# Tuning a minibinder against a Sphingomonas PepSY domain

An arginine sits on a loop of this PepSY domain-containing protein from Sphingomonas, beside strands that carry two phenylalanines and an isoleucine. A 90-residue helical minibinder is modelled against this site. All structures and binding outcomes here come from prediction, not measurement.

Target: MNFDRAGWAAERGNYDGESRRGGMVAQLDDAGITVGAARETVRSLLGEPDSTGPAADIYFLGRSATGPSFETYRIDYDSAGKVRAARVQRS

Starting design, our initial lead: SKKKRKAKIKKILRKYTKYPFKLVVWYEDKGKKAAKKLSKDLKAFLKLHEKGKGMTEDEFVDEIEKEYGDDPEKIEKMFKKMAKEVEKLD

Structure prediction before any mutation:
Amino acid sequence: MNFDRAGWAAERGNYDGESRRGGMVAQLDDAGITVGAARETVRSLLGEPDSTGPAADIYFLGRSATGPSFETYRIDYDSAGKVRAARVQRS
Amino acid sequence: SKKKRKAKIKKILRKYTKYPFKLVVWYEDKGKKAAKKLSKDLKAFLKLHEKGKGMTEDEFVDEIEKEYGDDPEKIEKMFKKMAKEVEKLD
Repeated sequence: MNFDRAGWAAERGNYDGESRRGGMVAQLDDAGITVGAARETVRSLLGEPDSTGPAADIYFLGRSATGPSFETYRIDYDSAGKVRAARVQRS
Repeated sequence: SKKKRKAKIKKILRKYTKYPFKLVVWYEDKGKKAAKKLSKDLKAFLKLHEKGKGMTEDEFVDEIEKEYGDDPEKIEKMFKKMAKEVEKLD
């Protein structure tokens, strides 16, 4: 199944509930979000992250259906700016 | 009514989700030691968020009311203040 980049981008800033991004995460590895991918490639595919740090980009995946929790897709980079880990995180 | 008041508080929680999200992500990135420098109010909210992870939304609203009182306008004012503080985090 092809990654829906436009659908992913349309969810940016949607903090009101469930996000379509959660259903898209399974396609990200095949789309090129893998260990060793450049940060530039991640940013080109996923657009501006919802939060960012020196070695991480974080994309909001929606609020939990229960409680205050939410899910994020967190991408950590090594010192060369290459993906070290990419995973769904419950926060 | 209690049901109507809770619905208002749920709407406020959803409206302001961005700021708890930013605060929690900041905390996960910076860790406990950096969090010691947060304001008392942000520290209290982090503890409340952690407590709420196993709760339903209704249960979490109860915890919000215990912490901040049950007046939706006062709760929204607290979130507006939180938003300003969170926007200053690095």

Every mutation is made in the binder.

1. Problem: What happens with Lys22 to Asp in helix 1 and Phe60 to Tyr in helix 4? Solution: Predicted binding is essentially unchanged, so neither is kept. Lys22 only grazes target Asp50, and aspartate finds no steady partner. Tyrosine rests on target Pro68 just as phenylalanine does.

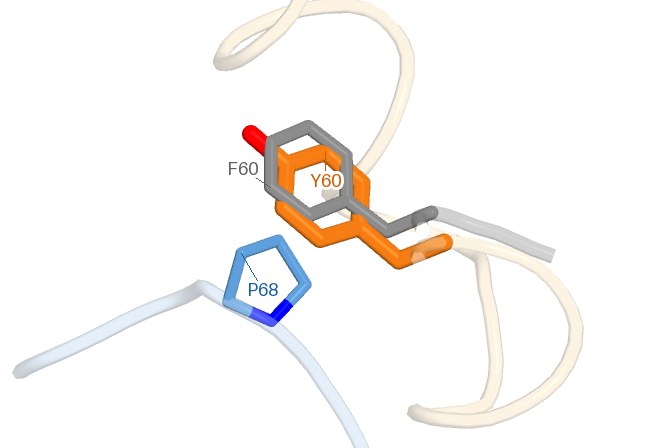
Phe60 to Tyr beside target Pro68, with the old side chain gray, the new one orange and target residues blue. The close-ups each come from a single predicted structure, whose polar contacts are dashed; a bond that most other predictions lack is treated as absent in the text.

2. Problem: How does Asp29 to Met, in helix 1, fare? Solution: It is predicted to strengthen binding greatly and becomes the current lead. Aspartate forms a salt bridge with target Arg74, whereas methionine lies against target Thr52 and Ile58. Covering this strand surface probably pays more than a charge pair that competes with water.

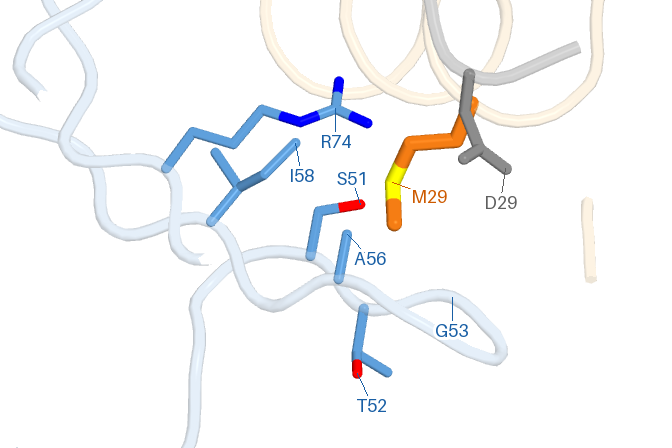
Asp29 to Met, with target Thr52, Ile58 and Arg74.

3. Problem: What about Pro20 to Gln in helix 1 with Glu57 to Leu in helix 4? Solution: The design is predicted to bind more tightly, and both mutations carry forward. Position 20 trades packing on target Phe70 for a hydrogen bond to target Arg63. Position 57, previously just brushing target Gly67, gains a backbone-to-backbone hydrogen bond with target Thr66. Removing a helical proline may also help, but the contributions cannot be separated.

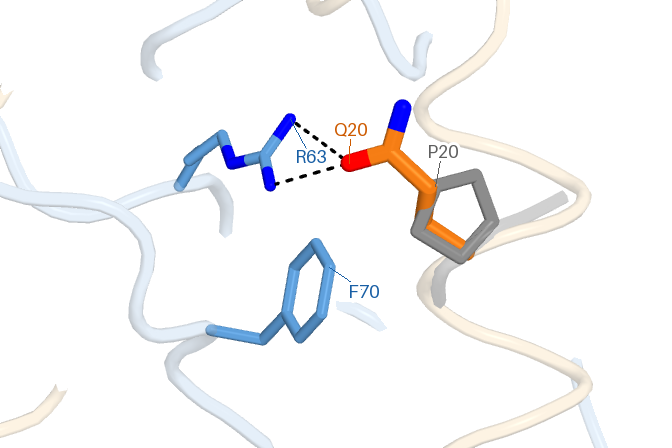
Pro20 to Gln, with target Arg63 and Phe70.

4. Problem: What follows from Leu13 to Tyr and Phe21 to Val in helix 1, plus Met55 to Asp in a loop? Solution: Together they are predicted to strengthen binding, and all join the current lead. Leu13 has only a backbone hydrogen bond to target Arg63, while tyrosine both hydrogen-bonds and packs with it. Val21 keeps target Tyr15, Phe60 and Phe70 but gives up Asp50 and Thr72. Position 55 stays marginal, and binder Arg14 gains hydrogen bonds to the target loop. No single mutation can claim the credit.

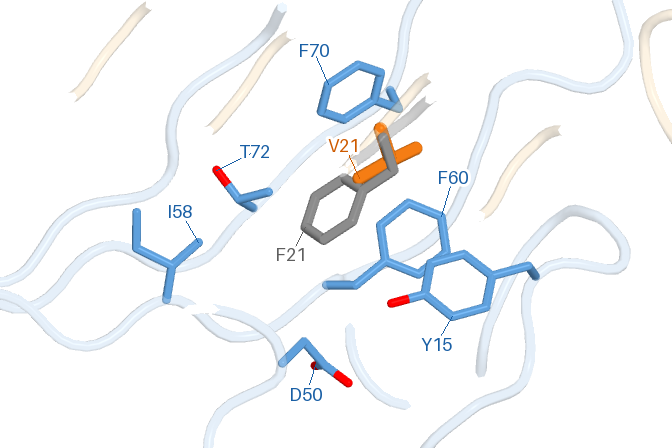
Phe21 to Val, with target Tyr15, Asp50, Phe60, Phe70 and Thr72.

5. Problem: What do Gln20 to Phe and Phe60 to Asn do? Solution: They are predicted to weaken binding sharply and are dropped. Phe20 cannot replace glutamine's hydrogen bond to target Arg63. Asn60 still touches target Pro68, but binder Tyr13 loses Arg63 and binder Arg14 loses target Ser64, suggesting a wider loosening along the loop.

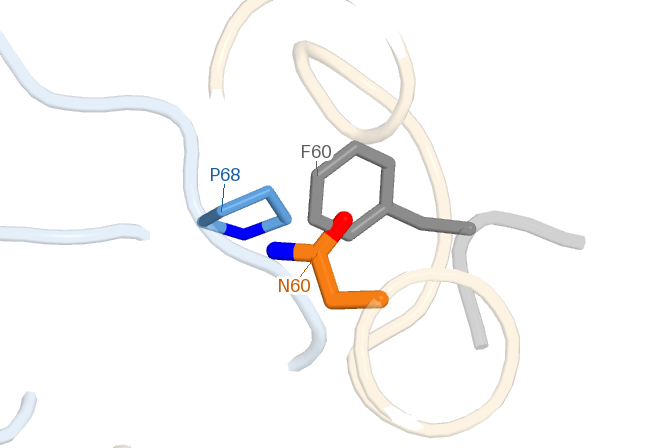
Phe60 to Asn, with target Pro68.

6. Problem: How about Gln20 to Asn, Val21 to Leu and Phe60 to Leu? Solution: This variant is predicted to bind far more weakly, so the current lead stands. The shorter Asn20 hardly reaches target Arg63. Both leucines keep their predecessors' partners, yet binder Tyr13 again loses Arg63. Any of the three could be responsible.

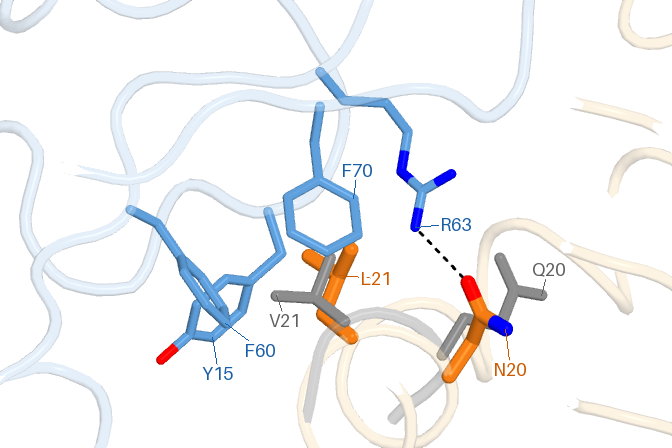
Val21 to Leu and Gln20 to Asn, with target Tyr15, Phe60, Arg63 and Phe70.

7. Problem: What comes of Arg14 to Asn and Glu28 to Trp in helix 1, with His49 to Met in helix 3? Solution: The set is predicted to weaken binding and is discarded. Trp28 swaps a hydrogen bond to target Ser91 for packing on target Phe70 and residues 89 to 91. However, Asn14 loses the bonds to the target loop's backbone, and Met49 only skims target Pro68, Phe70 and Ser91, where histidine packs. The losses apparently outweigh the gains.

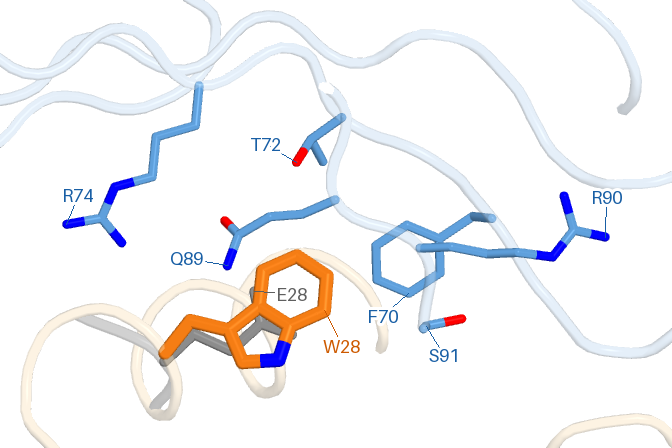
Glu28 to Trp, with target Phe70, Gln89, Arg90 and Ser91.

8. Problem: What does Phe60 to Asn do alone? Solution: Much weaker binding is predicted, and phenylalanine stays. Asparagine scarcely meets target Pro68, and binder Tyr13 and Arg14 lose the same contacts as in trial 5, so this mutation could account for that result. Aromatic rings stack well on proline, and this one may steady the whole loop.

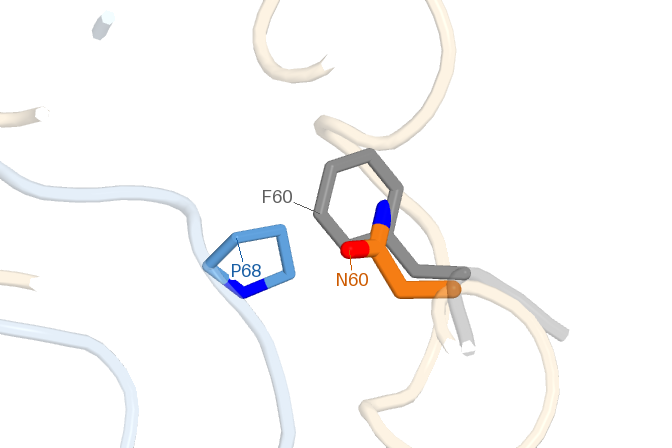
Phe60 to Asn as a single mutation, with target Pro68.

9. Problem: What if Tyr13 to Leu accompanies Met29 to Glu? Solution: The pair is predicted to bind much more weakly and is set aside. Leu13 retains only a faint touch on target Arg63. Glu29 restores the salt bridge to target Arg74 at the expense of packing on Thr52 and Ile58. That fits trial 2, although both mutations may contribute.

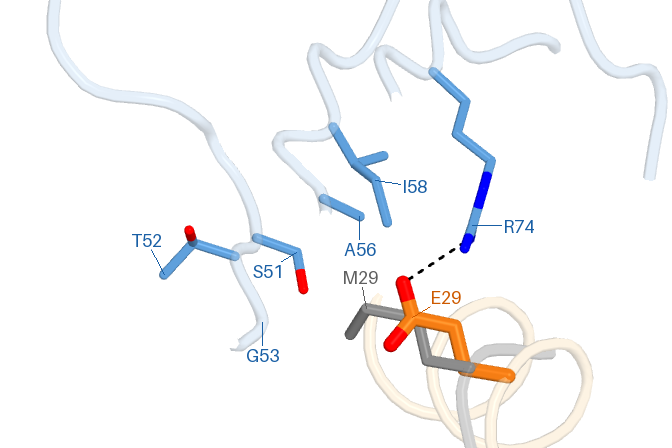
Met29 to Glu, with target Thr52, Ile58 and Arg74.

10. Problem: What is the effect of Val25 to Ala, in helix 1? Solution: It is predicted to weaken binding severely, so valine remains. Valine spans target Ile58 and Phe70, while alanine reaches only Ile58. Binder Val21 also loses target Tyr15. Removing two methyl groups probably leaves this hydrophobic patch underfilled.

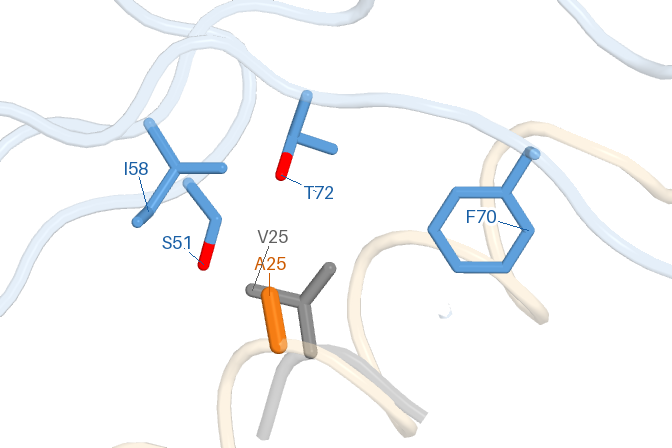
Val25 to Ala, with target Ile58 and Phe70.

11. Problem: How does Arg14 to Ser behave? Solution: Predicted binding falls steeply, and the mutation is not kept. Arginine hydrogen-bonds to the backbone of target Ser64 and Ala65 and packs on Ala65. Serine, seemingly too short, makes no lasting contact.

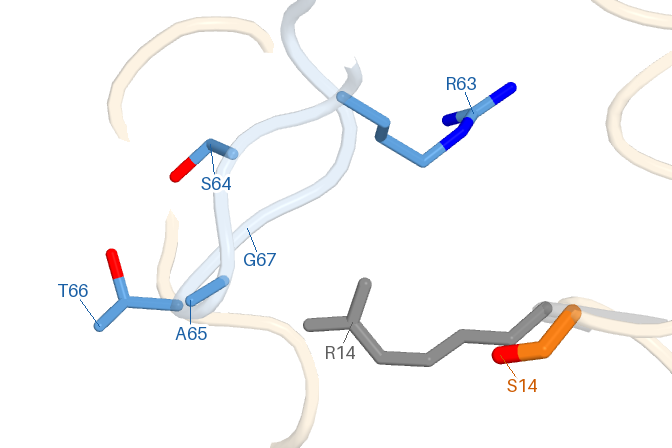
Arg14 to Ser, with the target loop from Arg63 to Gly67.

12. Problem: And Arg14 to Met? Solution: Predicted binding holds about level, leaving the current lead in place. Methionine gives up arginine's hydrogen bonds but packs on target Arg63. Taken with serine, this suggests that reaching the loop matters more than carrying a positive charge.

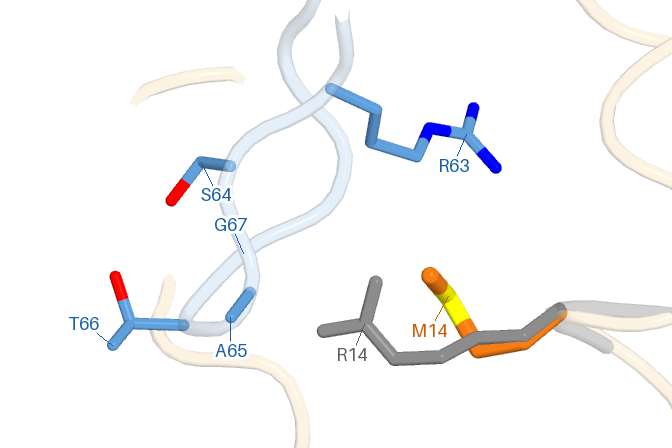
Arg14 to Met, with the target loop from Arg63 to Gly67.

13. Problem: What results from Tyr13 to Glu, Arg14 to Ser and Leu57 to Phe? Solution: The trio is predicted to weaken binding greatly and is dropped. Glu13 and Ser14 both lose hold of the target, despite glutamate's potential to pair with target Arg63. Phe57 packs on target Arg63 and Pro68 in place of the backbone bond to Thr66. Ser14 is costly alone, so the other two are hard to judge.

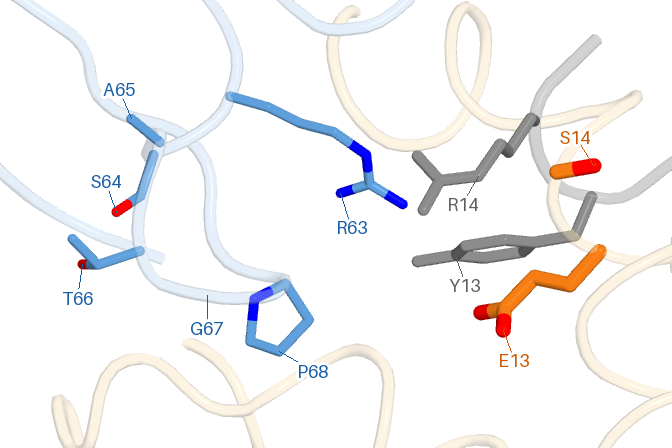
Arg14 to Ser and Tyr13 to Glu, with the target loop from Arg63 to Pro68.

14. Problem: What about Thr17 to Pro in helix 1, Gln20 to Arg and Asp55 to Glu? Solution: The design is predicted to bind far more weakly, and none is kept. Pro17 still meets target Tyr15 but loses threonine's hydrogen bond to Arg63, and may distort the helix. Arg20 replaces another bond to that target arginine with a nearby like charge. Binder Tyr13 lets go too, while position 55 remains peripheral.

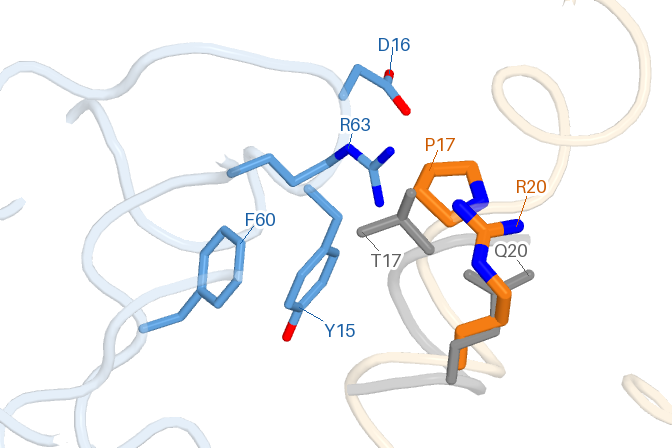
Thr17 to Pro and Gln20 to Arg, with target Tyr15, Asp16 and Arg63.

15. Problem: How does Val25 to Ile fare? Solution: It is predicted to weaken binding, though less than alanine does, so valine stays. Isoleucine keeps target Ile58 and Phe70 and adds Ser51 and Thr72. Extra contacts do not explain a loss, but the space may be too snug for another carbon.

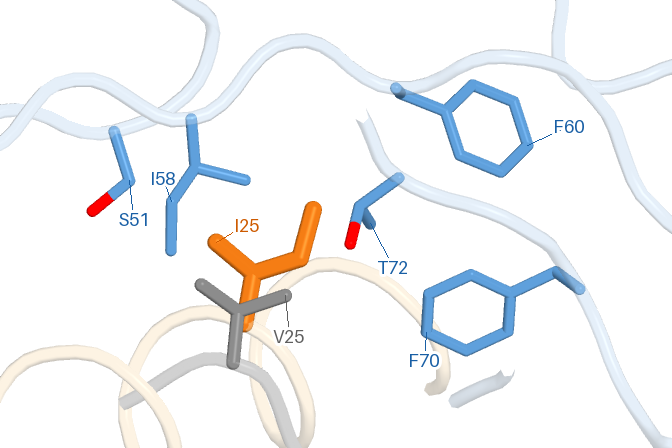
Val25 to Ile, with target Ser51, Ile58, Phe70 and Thr72.

16. Problem: What do Val24 to Leu and Glu28 to Gln, both in helix 1, do? Solution: They are predicted to weaken binding markedly and are discarded. Leu24 still packs on target Phe70. Gln28 leaves target Ser91, packing on Phe70 and Thr72 and hydrogen-bonding to Thr72 and Arg74. Binder Val21 loses Phe70, which may signal a shifted helix, but the cause is unclear.

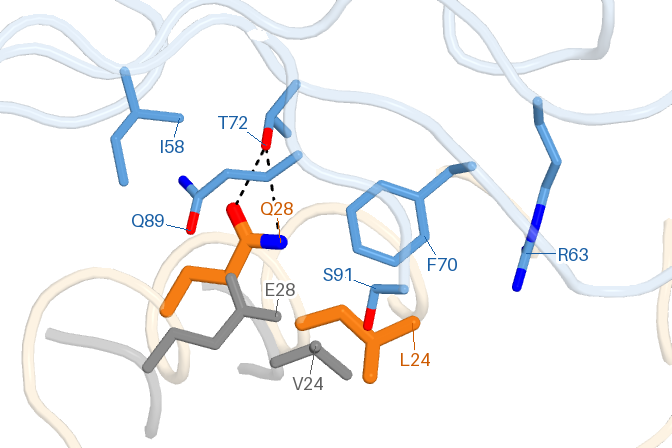
Glu28 to Gln and Val24 to Leu, with target Phe70, Thr72 and Ser91.

The best design comes from trial 4. It carries Tyr13, Gln20, Val21, Met29, Asp55 and Leu57, and is predicted to bind far more tightly than the starting design, with a confidently modelled interface.

Final design: SKKKRKAKIKKIYRKYTKYQVKLVVWYEMKGKKAAKKLSKDLKAFLKLHEKGKGDTLDEFVDEIEKEYGDDPEKIEKMFKKMAKEVEKLD

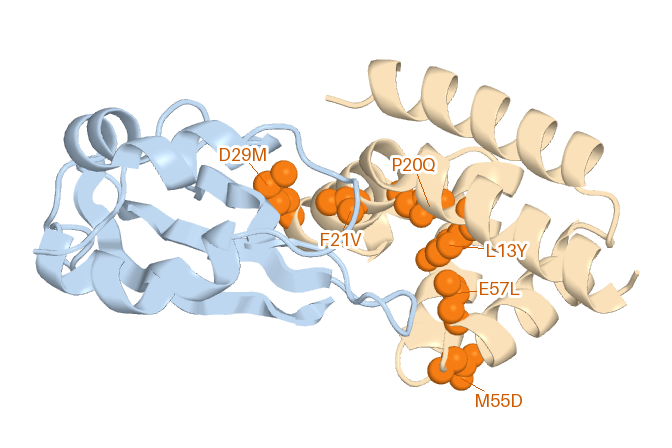
The final complex, target pale blue and binder pale orange, with side chains that differ from the start as orange spheres.

So what does this target want? On its strands, the predictions favor closely fitted hydrophobic side chains: binder Met29 over target Thr52 and Ile58, and binder Val25, rather than alanine or isoleucine, against target Ile58 and Phe70. Binder Val21, Val24, Glu28 and His49 complete this face, though none is tested alone.

On the target's loop, the predictions favor an aromatic ring at binder position 60 against Pro68, and a long side chain, arginine or methionine, at binder position 14. The best model also surrounds target Arg63 with neutral hydrogen-bonding partners, binder Tyr13, Thr17 and Gln20, whose individual roles are less certain.

The predictions argue against serine at binder position 14, asparagine at 60 and an acid at 29. More tentatively, they discourage proline at 17 and a positive charge at 20.